Student: The target is Spore-associated protein A from Actinomycetes: MIDSAALTAGGTRRGRVYLLYNAGNGYNCVVTLKDTDVGRATTVSAYLEVQGKARSIDSGAFEYYAGPVRASAAGACVKWGGAVAGASYGSPFEHCG

The starting binder is a nanobody: QVKLEESGGGSVQTGGSLRLTCAASGRTDSLEVMGWFRQAPGKEREFVSGIFTFGGITGYADSVKGRFTISRDNAKNTVDLQMNSLKPEDTAIYYCAAALDVPSRIREMEPDYWGQGTQVTVSS

The predicted pose of the binder on its target:
């Protein structure tokens, strides 16, 4: 795990989005875990954007989580984020490496 | 370069319980999913249960939901499978498994590492 952020609305955490790294292939991965309506298909999203490339998004009605959204980002900055139940997070371009 | 070692297998009567433990060693910081598969004689290996290493998401095969509980101890790099209300159909070799990648669905995990397996036998 490289980074993570709580998805909070109205003082309630609705989920958490994670930025992950696979040492086996060098890819970044974004996953958004739900903390509300777990087990029911509700809208949740995850995205990953490598600087200079189009954003990759996984969004839909899922029971547990959105993702994995994968991209190779060696030597580049990424934006990452997600949303669940009216709460969202989006990073600036960061983790440049 | 991950080693998985199972323990806790054995024989039990129908309705009994067993607890399996998998200890992971080596480069475990790269594992994203750990879980259990099983293989009955003459059948293909099948998913039983899985757990993410970075959050509270767990998953179960339909045949074990409500009877089996997977849990993880991050400090010890162990994953346990509590098996209650065992049936003869649960008789199999149980394998610990671990994956470097998050699957699209936890039941579809694609393990990169496997344990040697532990026998579970449930008698009538």
């Amino acid at each position: 795990m490289i980074d993570s952020a709580a998805l909070t609305a109205g003082g309630t955490r609705r989920g958490r989005v994670y930025l992950l790294y696979n040492a086996g292939n060098g890819y970044n991965c974004v996953v958004t875990l739900k903390d509300t309506d777990v087990g029911r298909a509700t809208t949740v999203s995850a995205y990953l954007e490598v600087q200079g490339k189009a954003r990759s998004i996984d969004s839909g009605a899922f029971e547990y989580y959105a993702g994995p959204v994968r991209a190779s980002a060696a030597g580049a900055c990424v934006k990452w984020g997600g949303a669940v139940a009216g709460a969202s997070y989006g990073s600036p371009f960061e983790h440049c490496g | 370069q991950v080693k998985l070692e199972e323990s806790g297998g054995g024989s039990v009567q129908t309705g009994g319980s067993l607890r399996l433990t998998c200890a992971a060693s080596g480069r475990t910081d790269s594992l994203e999913v750990m879980g259990w598969f099983r293989q009955a004689p003459g059948k293909e290996r099948e998913f039983v249960s899985g757990i993410f290493t970075f959050g509270g998401i767990t998953g179960y095969a339909d045949s074990v939901k409500g009877r089996f509980t997977i849990s993880r101890d991050n400090a010890k790099n162990t994953v346990d499978l509590q098996m209650n209300s065992l049936k003869p159909e649960d008789t199999a070799i149980y394998y610990c498994a671990a994956a470097l990648d998050v699957p699209s669905r936890i039941r579809e995990m694609e393990p990169d590492y496997w344990g040697q397996g532990t026998q579970v036998t449930v008698s009538s």

How does it sit?

Tutor: All structures and binding outcomes here are computed estimates, not measurements. Numbering runs sequentially along each chain, with no antibody scheme.

In the binder's CDR2, Phe54 rests on target strand residues Tyr18, Leu20, Val31 and Leu33, with a backbone hydrogen bond to Tyr18. Phe52 and Ile57 cover target Leu33 and Tyr65, and Ile57 also reaches Tyr64. In CDR3, Val102 lies against target Val31 and Pro68 and makes a backbone hydrogen bond to Arg70, while Pro103 through Ile106 make backbone hydrogen bonds to target Tyr65. Each step mutates the best design so far, the template.

Student: Does the nanobody bind better with F52L/G55S/E110N?

Tutor: No, it is predicted to bind far worse, with no reliable pose. Phe52 loses its ring, Gly55 gains a side chain beside target Tyr18 and Leu33, and Glu110 has no steady contact to lose. Their effects can't be separated.

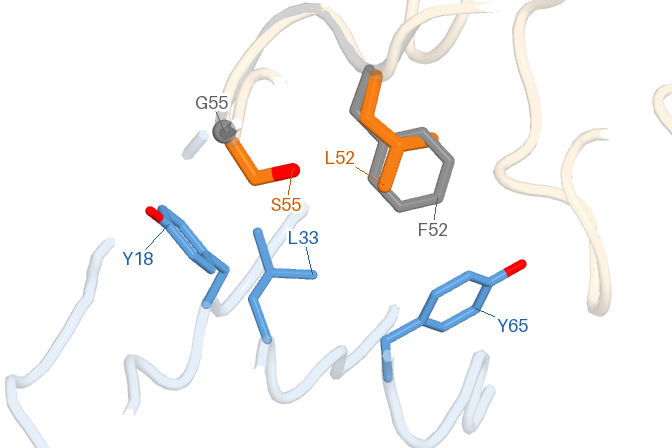
F52L and G55S overlaid on the template's pose near target Tyr18, Leu33 and Tyr65, with old side chains gray, new ones orange and target residues blue. The close-ups each come from a single predicted structure, whose polar contacts are dashed; the text goes by what most predictions agree on, which may be fewer bonds.

Student: Would V102R be preferred over the template?

Tutor: No, the predictions strongly favor the template, and the variant finds no convincing placement. A long, charged arginine probably suits neither valine's nonpolar seat on target Val31 and Pro68 nor the positive Arg70 nearby.

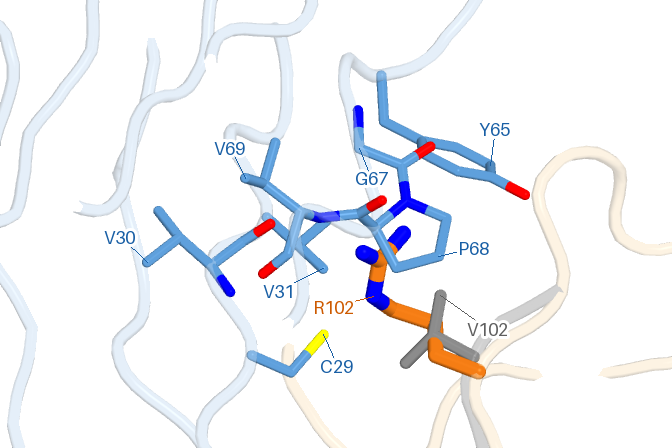
V102R overlaid on the template's pose near target Val31, Tyr65 and Pro68.

Student: Should I prioritize P103V?

Tutor: No, predicted binding falls sharply and the docking becomes uncertain. Valine could in principle keep the backbone bond to target Tyr65, so proline's ring may matter for shaping CDR3.

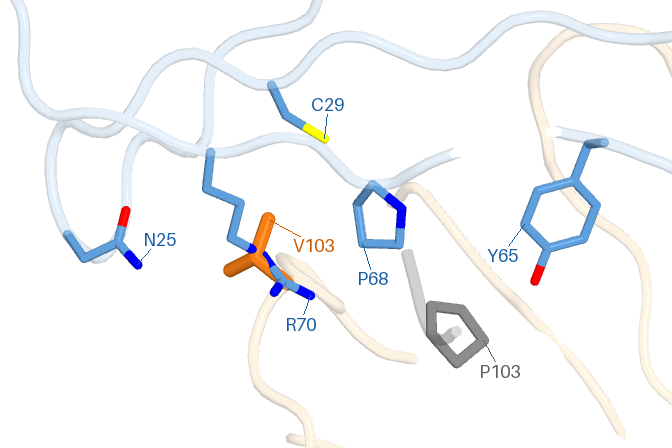
P103V overlaid on the template's pose near target Tyr65, Pro68 and Arg70.

Student: Does E32P/D101E/V102T improve binding?

Tutor: No, modelled binding is worse. Pro32 in CDR1 loses glutamate's faint contact with target Leu20 and Tyr21. The longer Glu101 gains hydrogen bonds to target Asn22 and Asn25 and a salt bridge to Arg70, and Thr102 keeps valine's contacts. Ile106, however, loses its bond to target Tyr65. The new polar contacts evidently don't cover the costs.

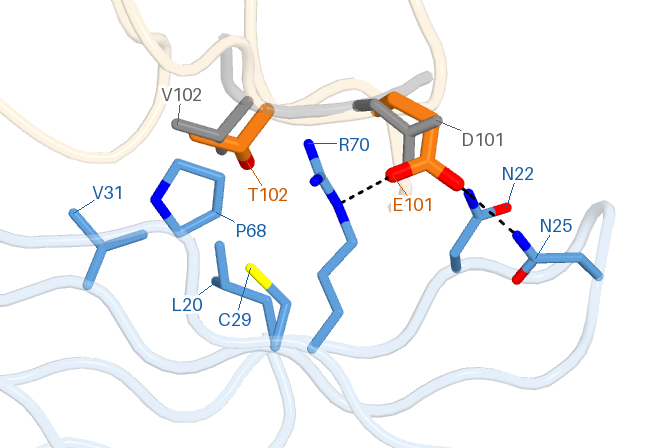
V102T and D101E near target Asn22, Asn25, Val31 and Arg70.

Student: Would F52P/P103A/I106L beat the template?

Tutor: No, it is expected to bind much more weakly, and no dependable pose emerges. All three original residues meet target Tyr65. Moving proline into CDR2 and out of CDR3 could distort both loops.

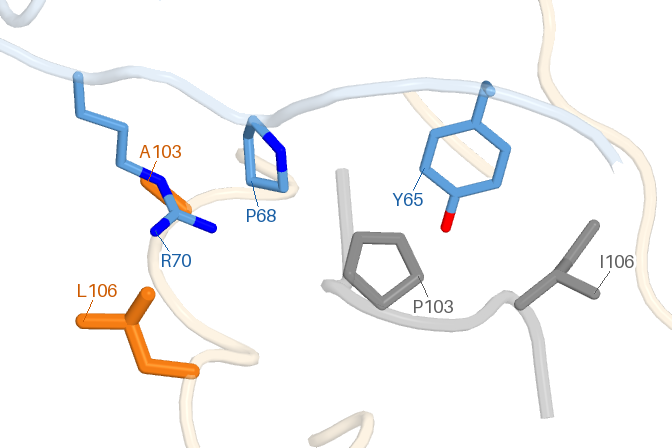
P103A and I106L overlaid on the template's pose near target Tyr65, Pro68 and Arg70.

Student: Is F54W/I57R/L100E worth prioritizing?

Tutor: No, computed binding drops steeply, without a settled pose. Tryptophan may crowd Phe54's site, and arginine brings charge to Ile57's seat on target Leu33, Tyr64 and Tyr65. Leu100 only grazes target Asn22. No single cause stands out.

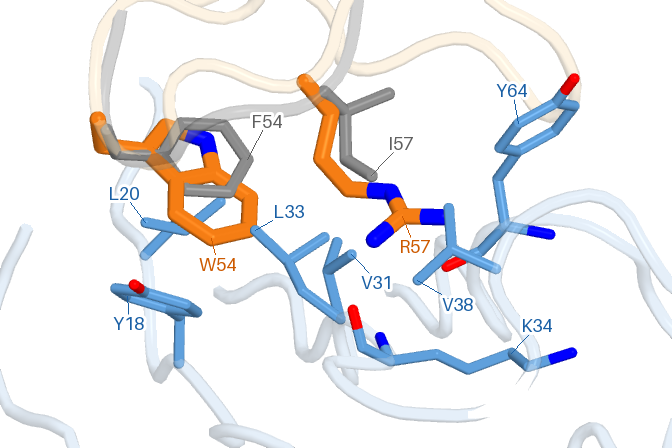
F54W and I57R overlaid on the template's pose near target Tyr18, Leu20, Leu33 and Tyr64.

Student: Does it bind better with S104T?

Tutor: No, the prediction is about the same, so the template stays. Threonine keeps the backbone bond to target Tyr65, though neighboring Arg105 loses its own. The extra methyl seems tolerated but unhelpful.

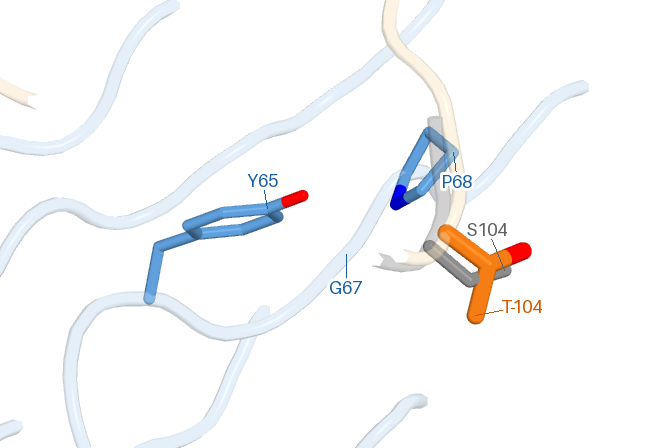
S104T beside target Tyr65, Gly67 and Pro68.

Student: Would D29S/F52L/M109L be preferred?

Tutor: Yes, it is predicted to bind better and becomes the template. Leu52 keeps target Tyr65 but gives up Leu33, while positions 29 and 109 make no steady contact before or after. Val102 trades target Pro68 for Tyr65, and Ser104 and Arg105 lose their bonds to Tyr65. These contacts don't explain the gain, and no one mutation can take credit. Leu52 is workable here, though, casting suspicion on its partners in the first step.

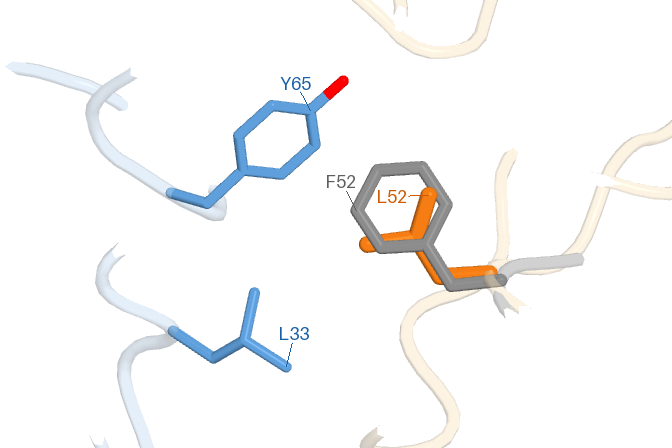
F52L beside target Leu33 and Tyr65.

Student: Should I prioritize P103M?

Tutor: No, expected binding falls a long way, with no trustworthy pose. Flexible methionine probably can't hold the backbone toward target Tyr65 as proline does.

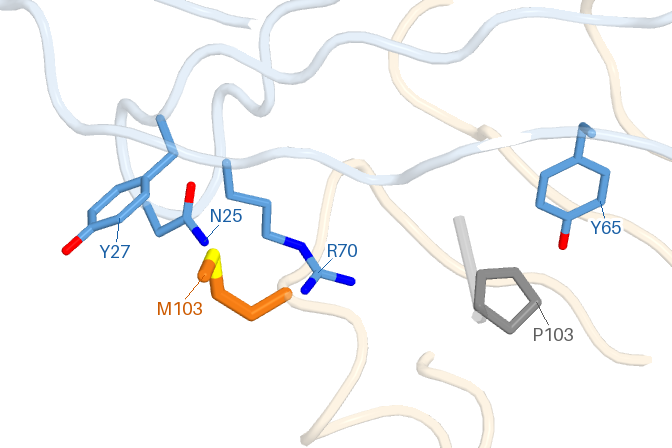
P103M overlaid on the template's pose near target Asn25, Tyr27, Tyr65 and Arg70.

Student: Does G55F/V102Y/R105F strengthen binding?

Tutor: No, it is modelled as far weaker, and its placement is unresolved. Rings replace tiny Gly55, compact Val102 on target Val31 and Tyr65, and Arg105, which only brushes Tyr65. Crowding is a plausible cause.

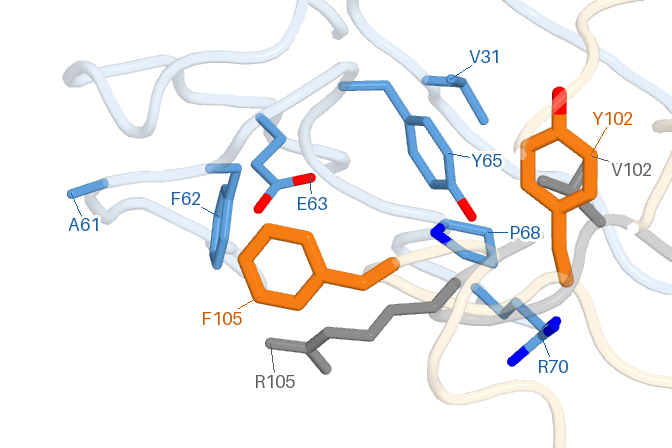
V102Y and R105F near target Val31, Tyr65, Pro68 and Arg70.

Student: Would E32L be favored over the template?

Tutor: Yes, it is predicted to bind far better and is carried forward. Glu32 only skims target Leu20 and Tyr21, whereas leucine packs against Leu20. Replacing a charge with a hydrocarbon likely extends the nonpolar patch that Phe54 already covers.

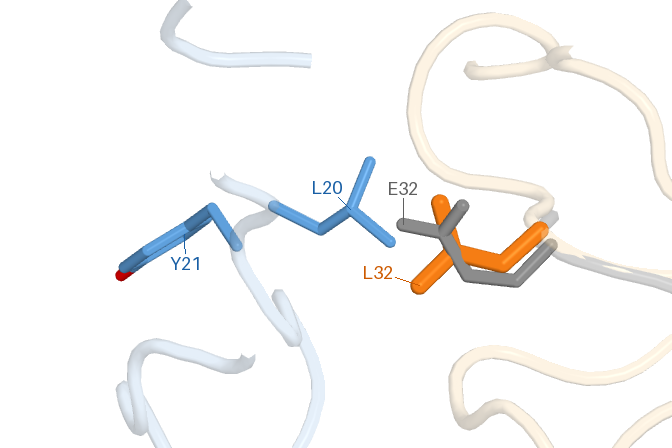
E32L beside target Leu20 and Tyr21.

Student: Should P103W be a priority?

Tutor: No, predicted binding falls heavily and no firm pose remains. Tryptophan adds bulk but presumably sacrifices the loop shape behind proline's bond to target Tyr65.

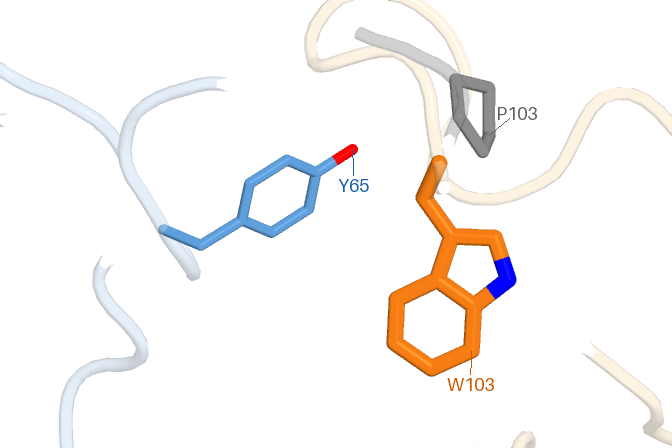
P103W with target Tyr65.

Student: Is binding better with L32G/F54Y/G55A?

Tutor: No, it computes as much worse, with no clear docking. Glycine removes the side chain covering target Leu20, tyrosine brings a hydroxyl to Phe54's largely nonpolar site, and alanine adds bulk near target Tyr18 and Leu33. Any could contribute.

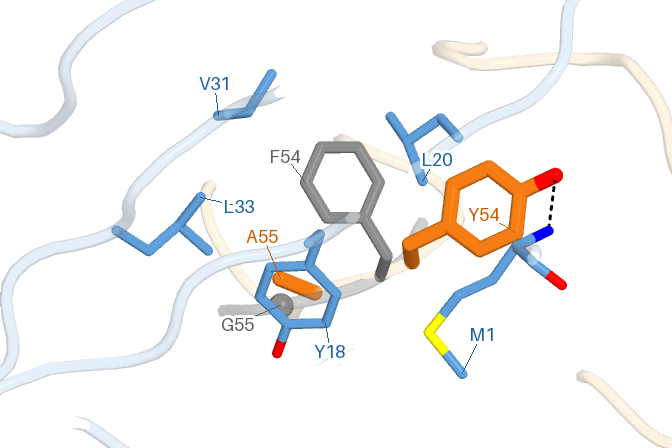
F54Y and G55A near target Tyr18, Leu20, Val31 and Leu33.

Student: Would L52V/F54L/S104V be the preferred binder?

Tutor: No, the template is predicted to bind far better, and the variant's pose is unreliable. Smaller side chains at 52 and 54 may leave target Tyr65 and the strands poorly covered. Ser104 has only slight contact with target Tyr65, Gly67 and Pro68, so valine's effect there is unclear.

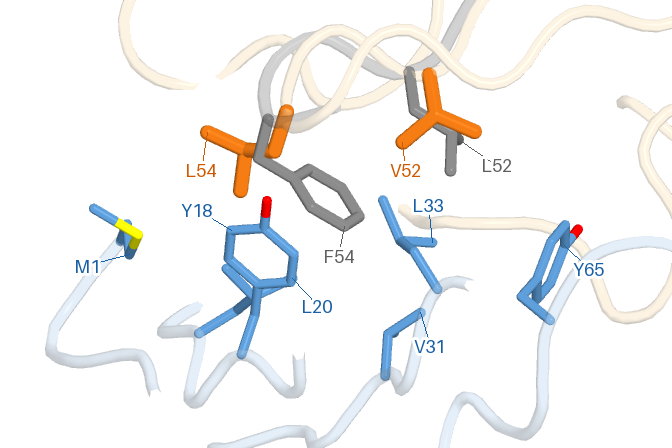
F54L and L52V near target Tyr18, Leu20, Leu33 and Tyr65.

Student: Should I prioritize F54S/D101S/P103A?

Tutor: No, modelled binding plunges, leaving no credible pose. This removes Phe54's ring, the salt bridge Asp101 now makes with target Arg70, and Pro103's rigidity. Each is a plausible cost.

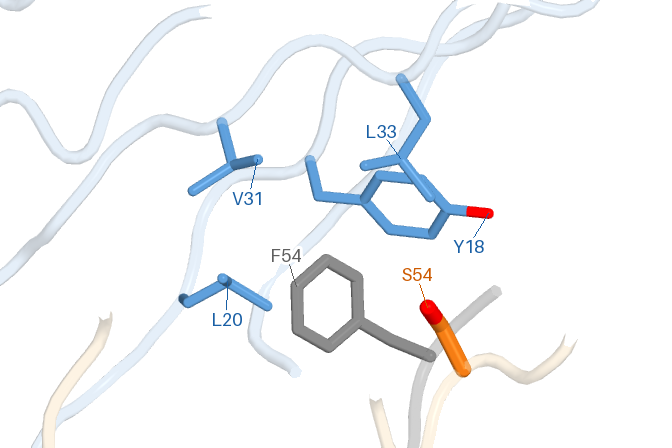
F54S overlaid on the template's pose near target Tyr18, Leu20, Val31 and Leu33.

Student: Does L32V/G55E/L100R bind better?

Tutor: No, it is predicted to be far worse. Glu55 gains a salt bridge to target Arg13, a hydrogen bond to Tyr18 and packing on Tyr18 and Leu33, and Asp101 gains a bond to target Asn22. Arg100, like leucine, only grazes target Asn22 and Gly24. But the shorter Val32 hardly reaches target Leu20, and Ile106 loses its bond to target Tyr65. Those losses may outweigh the additions.

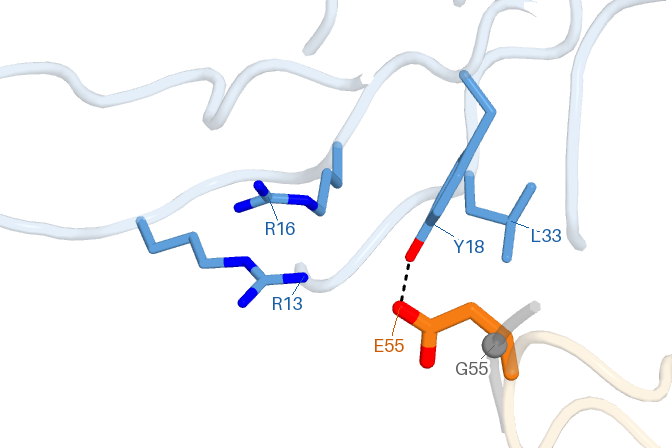
G55E near target Arg13, Arg16, Tyr18 and Leu33.

Student: Would P103F be preferred over the template?

Tutor: No, the template is expected to bind far better. The pose shifts, and Phe103 has no steady target contact in place of the bond to Tyr65. This again suggests that proline supports the loop's fit.

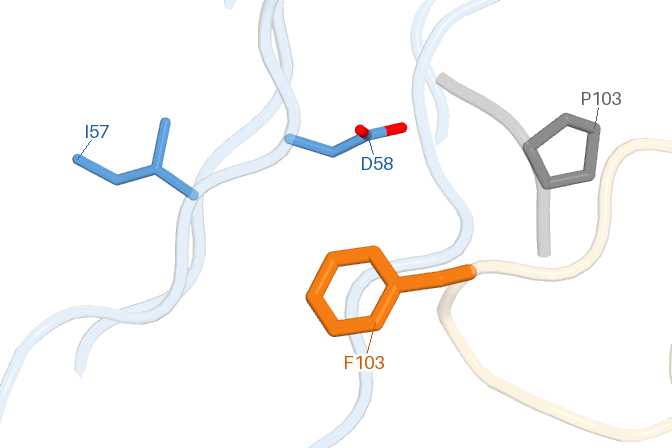
P103F, with the template laid onto the variant's pose, near target Ile57 and Asp58.

Student: Which design comes out best, and what does this target want?

Tutor: The best carries D29S/E32L/F52L/M109L. It has a confidently modelled interface and is predicted to bind far better than the start: QVKLEESGGGSVQTGGSLRLTCAASGRTSSLLVMGWFRQAPGKEREFVSGILTFGGITGYADSVKGRFTISRDNAKNTVDLQMNSLKPEDTAIYYCAAALDVPSRIRELEPDYWGQGTQVTVSS

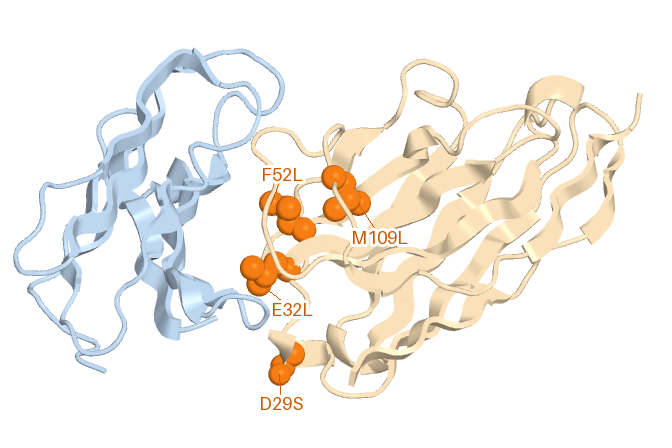
The whole final complex, with the target pale blue, the binder pale orange and the side chains that differ from the start as orange spheres.

The predictions favor nonpolar cover for the target's strands: binder Leu32 on Leu20, the clearest single gain, and Phe54 across Tyr18, Leu20, Val31 and Leu33. Around target Tyr65, they favor hydrophobic Leu52 and Ile57, a compact Val102 and Pro103, with backbone bonds from Pro103 and Ile106. The binder's Asp101 adds a salt bridge to target Arg70.

They argue against replacing Pro103 or putting arginine at 102. Keeping Phe54 and Gly55 also looks prudent, although those change only alongside other mutations. Avoid buying new polar contacts at the expense of nonpolar packing or CDR3's hold on target Tyr65.